Our target was a Cupin 2 conserved barrel domain-containing protein from Pseudomonadota, or possibly one domain of it: MTMRIHVHAELAGDYDLRDLDTFRLDGAHEIKTGIVRIAKGTRSPAAGLRALADHEIGYVVSGKVRVETEAGVLDVSCGDTLIASPDIPHATTALEDTVIFFALAIRCKVE

Our starting binder was an antibody Fv: VH: QVQLQQSGTELVMPGASVKMSCKASGYTVTKYFMHWVKQRPGQGLEWIGSIFFRYREASHNEKFKGKATLTVDESSSTAYMQLSSLTSEDSAVYFCSRLVAGPYGKDYWGQGTSVTVSS VL: DIVLTQSPAILSVSPGERVSFSCRASQNIGDFLHWYQQRTNESPRLIIKYANTLESGIPSRFSGSGSGTDFTLSINSVESEDIADYYCQQNWNEPRTFGGGTKLELK

Backbone model:
């Protein structure tokens, strides 16, 4: 095992999501990391709300987003960390050009 | 350079459907939304909806749900809009556009596709 | 839907004069307001984005101001090439909406 460095890549466009690493853990679990650029005025998903089956940890590297949930709306700014529980429908709209580092805690599917 | 090349003029019968195209070149389409805008003669501009190439996720102005269907073909870098159940109110010029998002983004517009629904 | 009301419908000015275009939003939209120019038989073209940011390649005689609900586009010395229709557009909420437009004419 060695240290790996993902050199800063130029992010562009309305929405630019890049996978960084997936850490395979012993057993049926892994952690997936990524980085995403969301241009000011861009919403993800484009319509409605979306829920993921995994825990999400998002750190706002720069910018500001508005997060819509069924319970309400909140703003998340540069330096803030967002923790999203599984199966919570939400949408994210960039109020400024925004870069977010994120990690997903992925559970292996079992029958 | 960035270009949005739209398909040609359509003359169609009421009740029919029309499918128009918008071919993009000069940029990476998978990172951007394509928007569609309607302009009737002597009238202003009306946003129809948008679609994100990579995920093929569309959002529509409620007025155009059921009227307009937005699709994309990533391999040909082409966006499509189909208008169904045409009436005279659908006679217009239709633009595809990469509308501004963010303070550093640029907009680009196709030349427009004219649709005339015969009475 | 957010309604954008542009006034006046027509502006008639002499070359070299200063002109201002008004756009009023039906609710607070922050700075999510953009200005477009459309010359006869052409596609619209962005001139001002996010209320006050001049688009690359647009002459410096164009400027934008305002926030919230009241927005202004100004041309400080009108030239003949500026004859066009001008539209404001917002992307604060979907659907994106446009104002009804203001036509600029020269005397």
């Amino acid at each position: 095992m060695t240290m790996r460095i993902h050199v800063h890549a130029e992010l562009a466009g309305d929405y630019d999501l890049r996978d960084l690493d997936t850490f395979r853990l012993d057993g049926a679990h892994e952690i997936k990391t990524g980085i995403v650029r969301i241009a000011k005025g861009t919403r993800s998903p484009a319509a409605g709300l979306r829920a993921l089956a995994d825990h999400e940890i998002g750190y706002v590297v720069s910018g500001k987003v508005r997060v819509e949930t069924e319970a309400g709306v909140l703003d998340v700014s540069c330096g803030d960390t967002l923790i999203a529980s599984p199966d919570i429908p939400h949408a994210t709209t960039a109020l400024e050009d925004t870069v977010i580092f994120f990690a997903l805690a992925i559970r292996c599917k079992v029958e | 350079q960035v270009q949005l090349q739209q398909s040609g003029t359509e003359l169609v019968m009421p009740g029919a459907s029309v499918k128009m195209s918008c071919k993009a070149s000069g940029y990476t389409v998978t990172k951007y939304f394509m928007h569609w805008v309607k302009q009737r003669p002597g009238q202003g501009l009306e946003w129809i909806g948008s679609i994100f190439f990579r995920y093929r996720e569309a959002s529509h102005n409620e007025k155009f749900k059921g009227k307009a269907t937005l699709t994309v073909d990533e391999s040909s870098s082409t966006a499509y809009m189909q208008l169904s159940s045409l009436t005279s109110e659908d006679s217009a010029v239709y633009f595809c556009s990469r509308l501004v998002a963010g303070p550093y983004g640029k907009d680009y517009w196709g030349q427009g596709t004219s649709v005339t629904v015969s009475s | 839907d957010i309604v954008l009301t542009q006034s006046p419908a027509i502006l008639s000015v002499s070359p070299g004069e200063r002109v201002s275009f008004s756009c009023r939003a039906s609710q607070n939209i922050g700075d999510f307001l953009h200005w477009y120019q459309q010359r006869t038989n052409e596609s619209p073209r962005l001139i001002i984005k996010y209320a006050n940011t001049l688009e690359s390649g647009i002459p410096s005689r164009f400027s934008g101001s305002g926030s919230g609900t009241d927005f202004t586009l100004s041309i400080n010395s009108v030239e003949s090439e500026d004859i066009a229709d001008y539209y404001c557009q917002q992307n604060w909420n979907e659907p994106r909406t446009f104002g009804g437009g203001t036509k600029l004419e020269l005397k």

At the site, the heavy-chain loops met target Asp14, Tyr15 and Asp16 and reached across to Ala46 and Arg50, while both antibody chains gathered around target Lys40. I'll number residues sequentially along each chain and call the best design so far the template. Every structure and binding outcome here was computed, and none was measured.

## Mutant 1

Swapping heavy-chain glycine 102 to methionine and proline 103 to leucine hurt predicted binding badly. In CDR-H3, the glycine had shared a backbone hydrogen bond with target Lys40, and the proline had rested against that lysine. The mutant had no reliable placement on the target. Perhaps the loop changed shape, though we couldn't blame either swap alone.

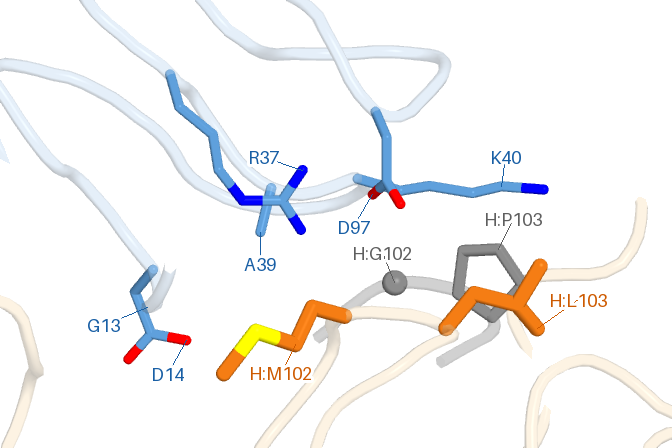
Heavy-chain glycine 102 to methionine and proline 103 to leucine near target Lys40 and Asp97, with old side chains gray, new ones orange and target residues blue. Each close-up shows one of several predicted models, with close polar atoms joined by dashes; the discussion ignores those that don't recur across predictions.

## Mutant 2

Following heavy-chain proline 103 to isoleucine and light-chain tyrosine 50 to proline, the antibody was predicted to bind far more weakly. Both original residues had touched target Lys40, with the tyrosine also hydrogen bonding to its backbone. No convincing complex emerged, and either swap may have disturbed the lysine's surroundings.

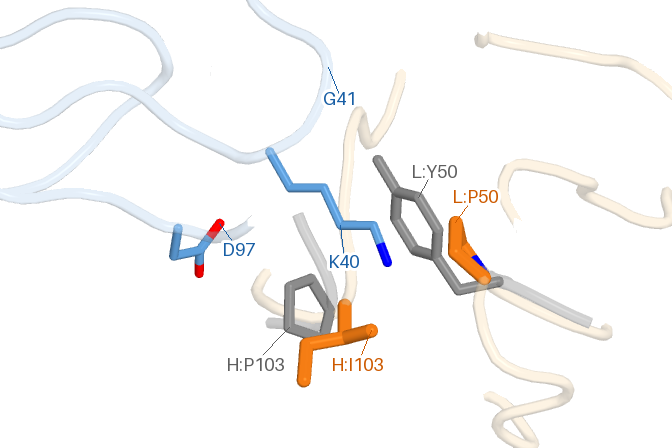
Heavy-chain proline 103 to isoleucine and light-chain tyrosine 50 to proline, with target Lys40, Gly41 and Asp97.

## Mutant 3

The effect of heavy-chain phenylalanine 33 to leucine on predicted binding was negative. This CDR-H1 residue had lain against target Asp14, Thr42 and Ala46, its backbone hydrogen bonding to Asp14. Leucine may have been too small to cover that patch, although its placement was uncertain.

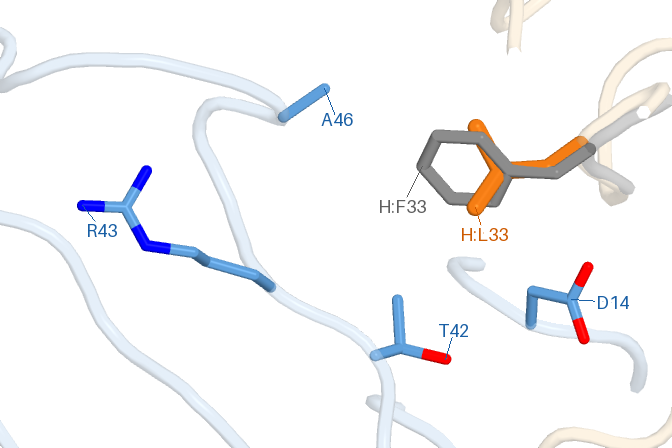
Heavy-chain phenylalanine 33 to leucine, with target Asp14, Thr42 and Ala46.

## Mutant 4

Heavy-chain alanine 101 to serine was expected, if tested, to come out about level with the template. Alanine had only grazed the target. Serine hydrogen bonded to target Asp14, and light-chain Phe32 picked up target Gly41. The new bond may merely have repaid the cost of displacing water, and alanine stayed.

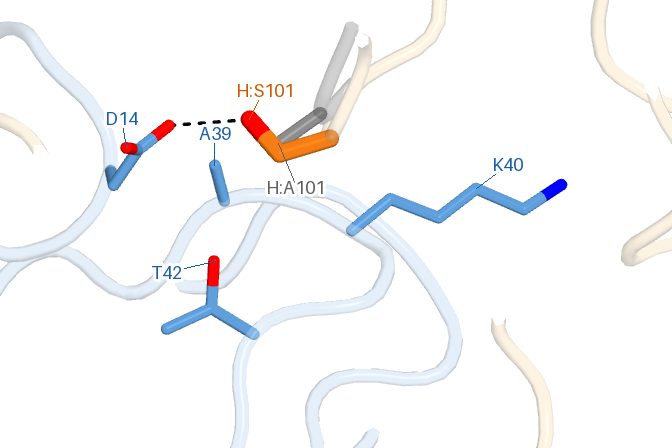
Heavy-chain alanine 101 to serine, with target Asp14, Ala39, Lys40 and Thr42.

## Mutant 5

Judged against the template, light-chain aspartate 31 to asparagine greatly diminished predicted binding. The CDR-L1 aspartate had formed a salt bridge with target Lys40, and the mutant couldn't be placed with confidence. Asparagine is similar in size but neutral, which suggested that the charge mattered.

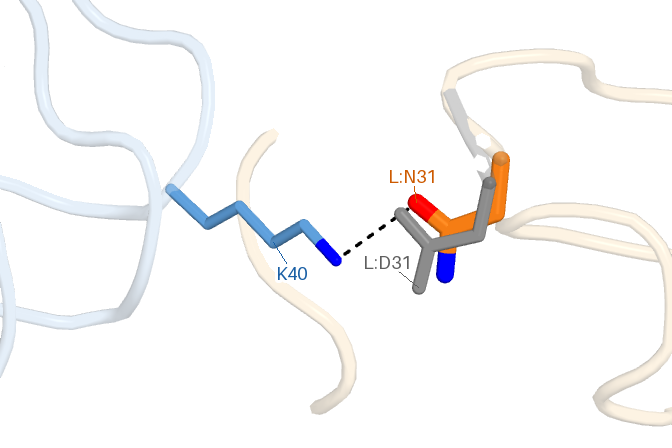
Light-chain aspartate 31 to asparagine, with target Lys40.

## Mutant 6

The heavy-chain arginine 56 to glycine swap severely hurt modelled binding. This CDR-H2 arginine had made no lasting contact with the target, and the mutant's position was unresolved, so contacts offered no explanation. Glycine might have loosened the loop.

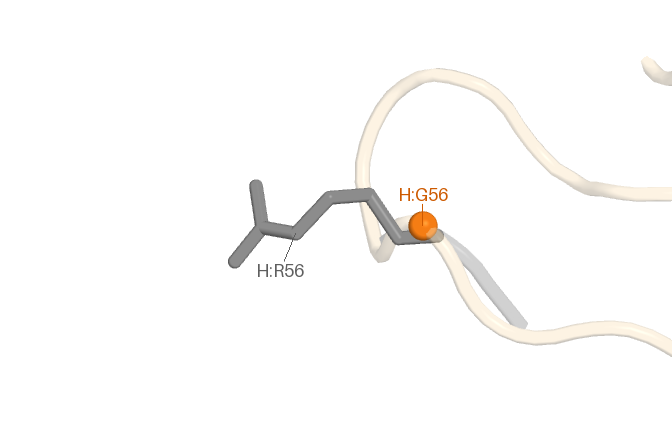
Heavy-chain arginine 56 to glycine, overlaid on the template's pose.

## Mutant 7

After heavy-chain glutamate 57 to phenylalanine, computed binding was much weaker. The glutamate had formed a salt bridge with target Arg50, which an uncharged ring cannot do. That loss or the added bulk may explain why no dependable arrangement appeared.

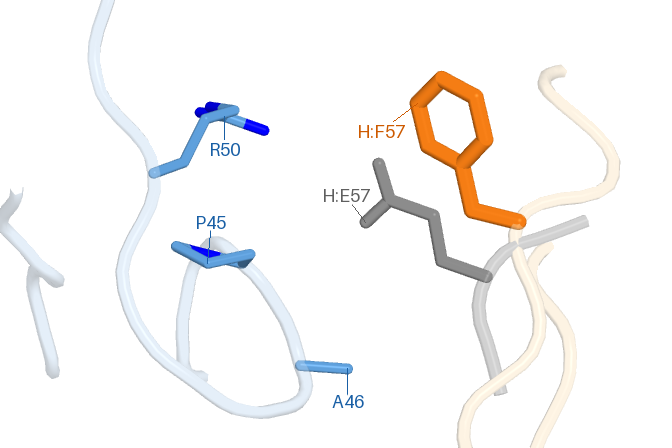
Heavy-chain glutamate 57 to phenylalanine, with target Pro45, Ala46 and Arg50.

## Mutant 8

Heavy-chain phenylalanine 52 to tyrosine had a strongly negative effect on predicted binding. The CDR-H2 ring had pressed against target Tyr15. Perhaps there was no room or polar partner for an added hydroxyl, but the mutant's geometry was too uncertain to tell.

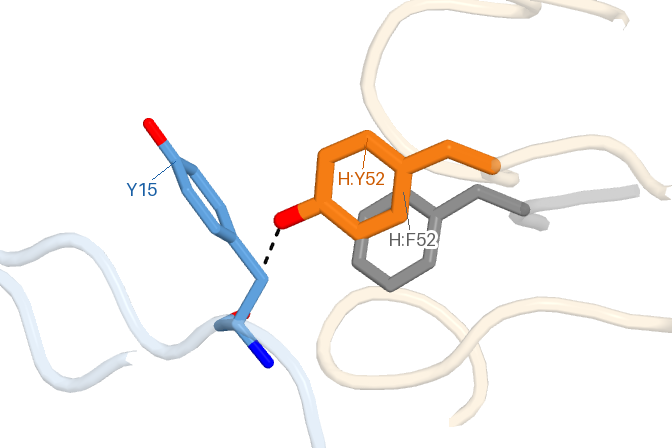
Heavy-chain phenylalanine 52 to tyrosine, with target Tyr15.

## Mutant 9

Light-chain phenylalanine 32 to tyrosine was expected to fall far behind the template. Phenylalanine had nestled against target Lys40 and Leu95, and the mutant gave no trustworthy complex. A hydroxyl may have been costly to bury against those side chains' hydrocarbon portions.

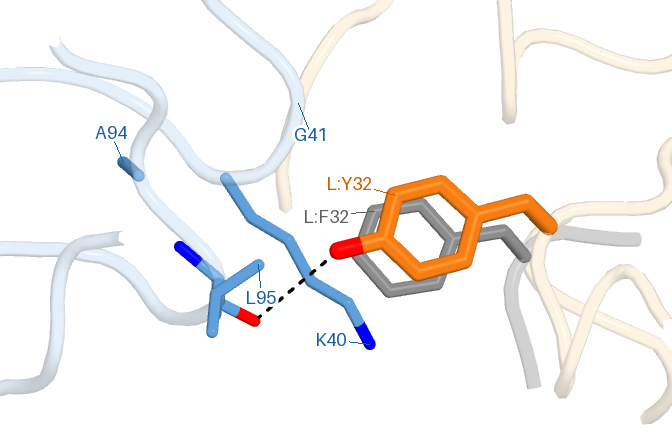
Light-chain phenylalanine 32 to tyrosine, with target Lys40, Gly41 and Leu95.

## Mutant 10

Compared with the template, heavy-chain aspartate 107 to glycine conferred improved predicted binding. Neither residue kept contact with the target. Elsewhere, light-chain Phe32 settled against target Gly41, and light-chain Arg96 hydrogen bonded to that glycine's backbone. The benefit therefore seemed indirect, perhaps an adjustment of CDR-H3. This mutant became the template.

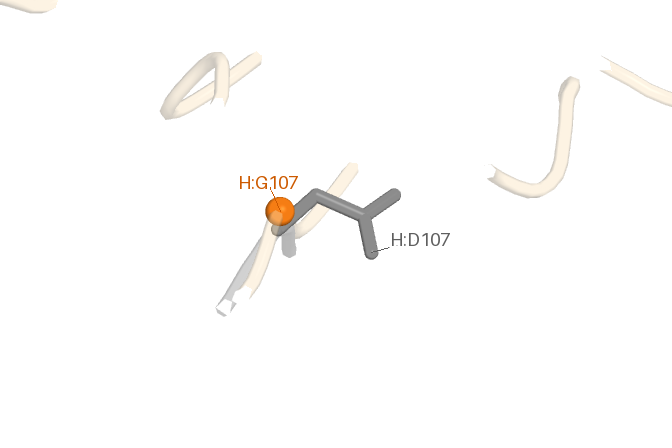
Heavy-chain aspartate 107 to glycine, with no target residue near enough to show.

## Mutant 11

Changing heavy-chain alanine 101 to aspartate hurt predicted binding sharply. Alanine had sat beside target Asp14, where neutral serine was tolerated earlier. Repulsion between the carboxylates was a plausible cause, although the new contacts couldn't be established.

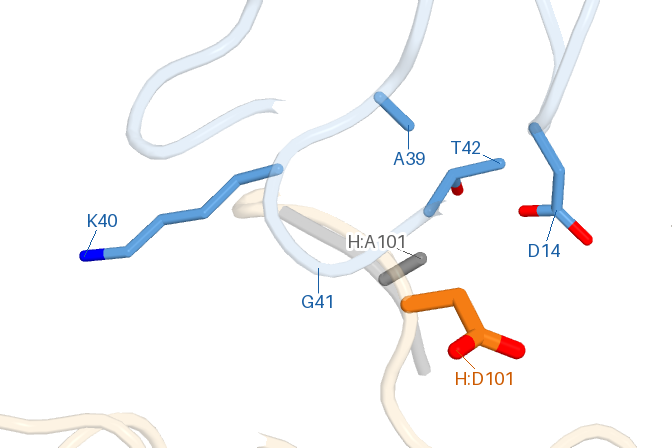
Heavy-chain alanine 101 to aspartate, with target Asp14, Lys40 and Thr42.

## Mutant 12

Following heavy-chain serine 59 to glycine and light-chain tyrosine 50 to tryptophan, the antibody was predicted to bind more strongly. Serine had leaned on target Ala46, which glycine only brushed. Tryptophan lost tyrosine's hydrogen bond but stayed against target Lys40.

Meanwhile, heavy-chain Pro103 shifted from target Lys40 to Asp97, heavy-chain Phe33 left target Ala46, and light-chain Glu94 met target Arg43. The broader ring may have suited the lysine, but neither swap was tried alone. Both entered the template.

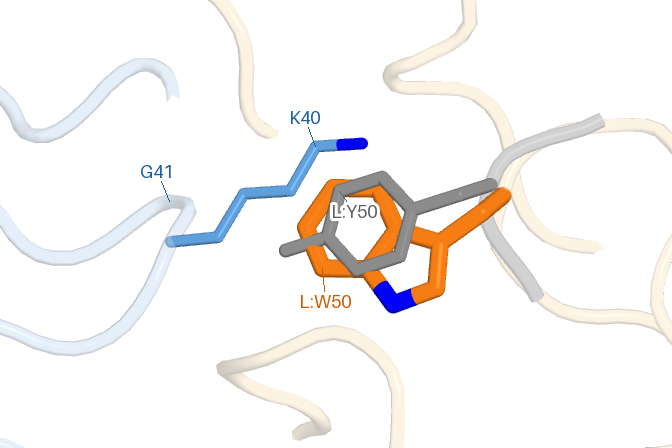
Light-chain tyrosine 50 to tryptophan, with target Lys40 and Gly41.

## Mutant 13

The joint effect of heavy-chain serine 50 to tyrosine and light-chain aspartate 31 to histidine on computed binding was strongly negative. Where serine had hardly reached target Ala46, tyrosine packed against it and hydrogen bonded to its backbone. Histidine replaced the salt bridge to target Lys40 with a hydrogen bond and packing. As with asparagine earlier, the lost charge was a likely cause, though the tyrosine could have contributed.

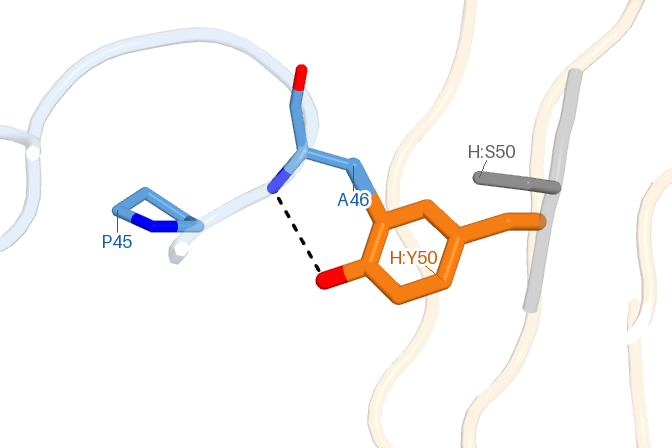
Heavy-chain serine 50 to tyrosine, with target Pro45 and Ala46.

## Mutant 14

Heavy-chain arginine 56 to serine was predicted to finish roughly even with the template, which stayed unchanged. Neither side chain steadily engaged the target. So the earlier setback here may have come from introducing glycine more than from losing arginine, although the templates differed.

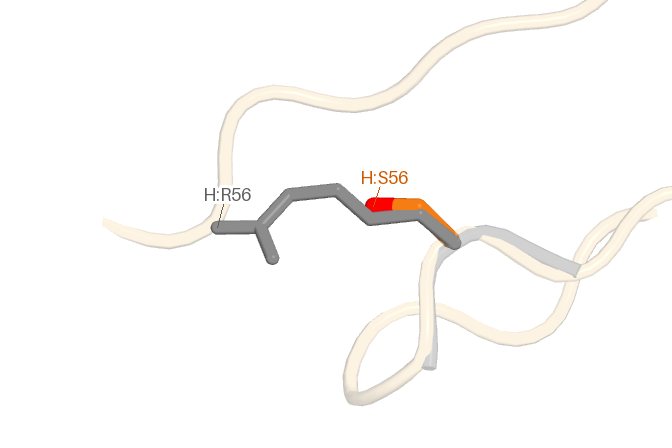
Heavy-chain arginine 56 to serine, with no target residue close enough to draw.

## Mutant 15

Against the template, heavy-chain proline 103 to lysine improved modelled binding. Proline had rested on target Asp97, whereas lysine made a backbone hydrogen bond to it, and light-chain Glu94 lost touch with target Arg43. Unlike proline, lysine has a backbone NH to donate, and its charge may also have suited the aspartate. This swap was carried forward.

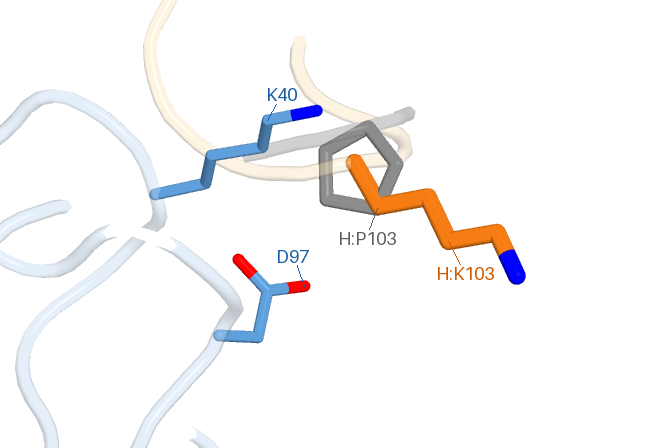
Heavy-chain proline 103 to lysine, with target Lys40 and Asp97.

## Mutant 16

Swapping heavy-chain tyrosine 104 to glutamate and light-chain arginine 96 to isoleucine was about neutral for predicted binding. Position 104 had no persistent target contact either way, while isoleucine gave up the hydrogen bond to target Gly41. That bond seemed dispensable, unless the swaps offset each other. Neither was kept.

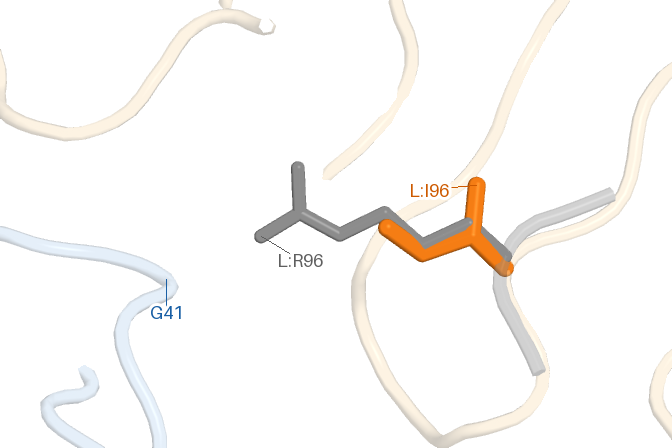
Light-chain arginine 96 to isoleucine, with target Gly41.

## Mutant 17

With heavy-chain tyrosine 32 to leucine and light-chain tryptophan 92 to tyrosine, predicted binding weakened. Leucine preserved the packing against target Gly13 and Asp14. The new CDR-L3 tyrosine retained tryptophan's contacts with target Arg66 and added a hydrogen bond there, but no longer covered target Leu95.

Heavy-chain Arg98 also gained a salt bridge to target Asp14, while heavy-chain Lys31 left target Ala12. Lost packing may have outweighed the polar gains, but we couldn't separate the swaps, and both were dropped.

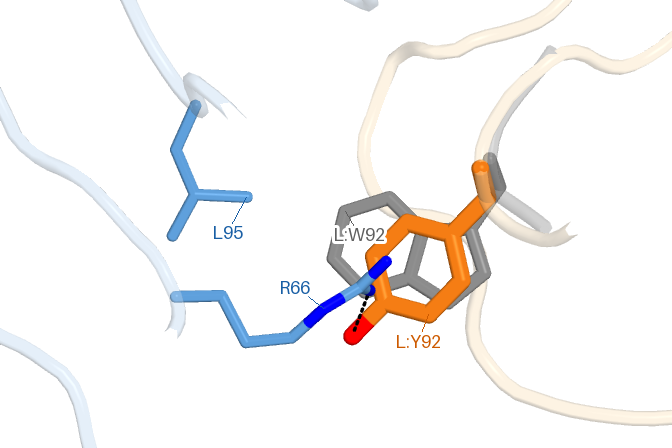
Light-chain tryptophan 92 to tyrosine, with target Arg66 and Leu95.

## Mutant 18

Heavy-chain tyrosine 55 to phenylalanine was expected to come out about level with the template. Either ring lay against target Tyr15, suggesting that the hydroxyl added little. Tyrosine remained.

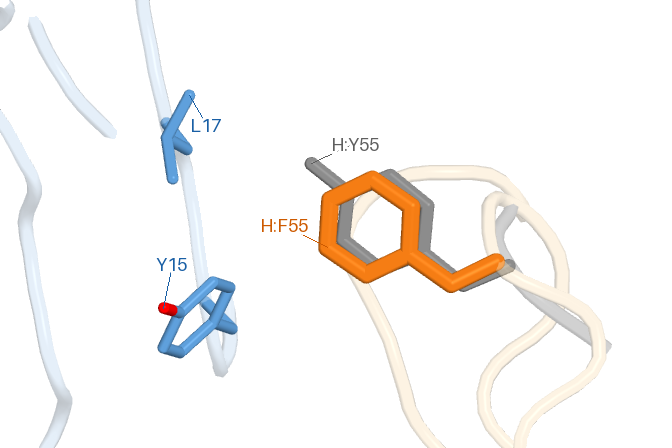
Heavy-chain tyrosine 55 to phenylalanine, with target Tyr15 and Leu17.

## What the predictions favored

The best design was mutant 15, predicted to bind far better than the start, with a confidently modelled interface. It carried heavy-chain Gly59, Lys103 and Gly107, plus light-chain Trp50.

Here was its sequence: VH: QVQLQQSGTELVMPGASVKMSCKASGYTVTKYFMHWVKQRPGQGLEWIGSIFFRYREAGHNEKFKGKATLTVDESSSTAYMQLSSLTSEDSAVYFCSRLVAGKYGKGYWGQGTSVTVSS VL: DIVLTQSPAILSVSPGERVSFSCRASQNIGDFLHWYQQRTNESPRLIIKWANTLESGIPSRFSGSGSGTDFTLSINSVESEDIADYYCQQNWNEPRTFGGGTKLELK

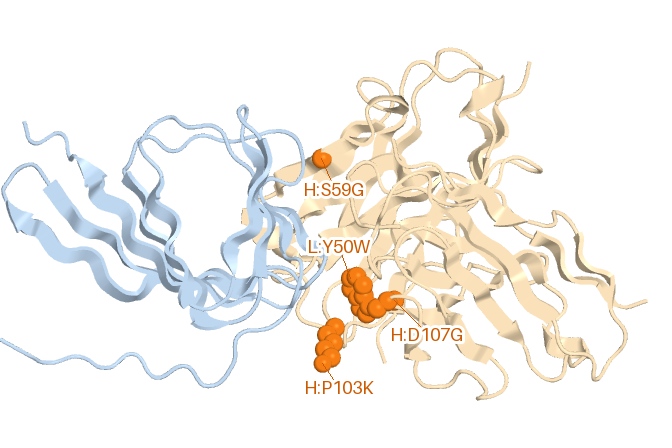
The whole final complex, with the target pale blue, the binder pale orange and side chains that differ from the start as orange spheres.

So what did this target want? Around target Lys40, the predictions favored a negative charge at light-chain 31, phenylalanine at light-chain 32 and an aromatic ring at light-chain 50, with heavy-chain Gly102 supplying a backbone hydrogen bond. They preferred lysine to proline at heavy-chain 103, beside target Asp97, and, less certainly, tryptophan at light-chain 92, across target Arg66 and Leu95.

Along target Asp14 to Asp16, where heavy-chain Lys31 made backbone bonds and a salt bridge, they favored phenylalanines at heavy-chain 33 and 52 and accepted either ring tried at 55. They also favored heavy-chain Glu57 opposite target Arg50, a small neutral residue at heavy-chain 101 and, away from the contacts, heavy-chain Gly107.

The predictions argued against removing either acidic partner of target Lys40 and Arg50, adding hydroxyls to heavy-chain Phe52 or light-chain Phe32, placing an acid beside target Asp14, or putting glycine at heavy-chain 56.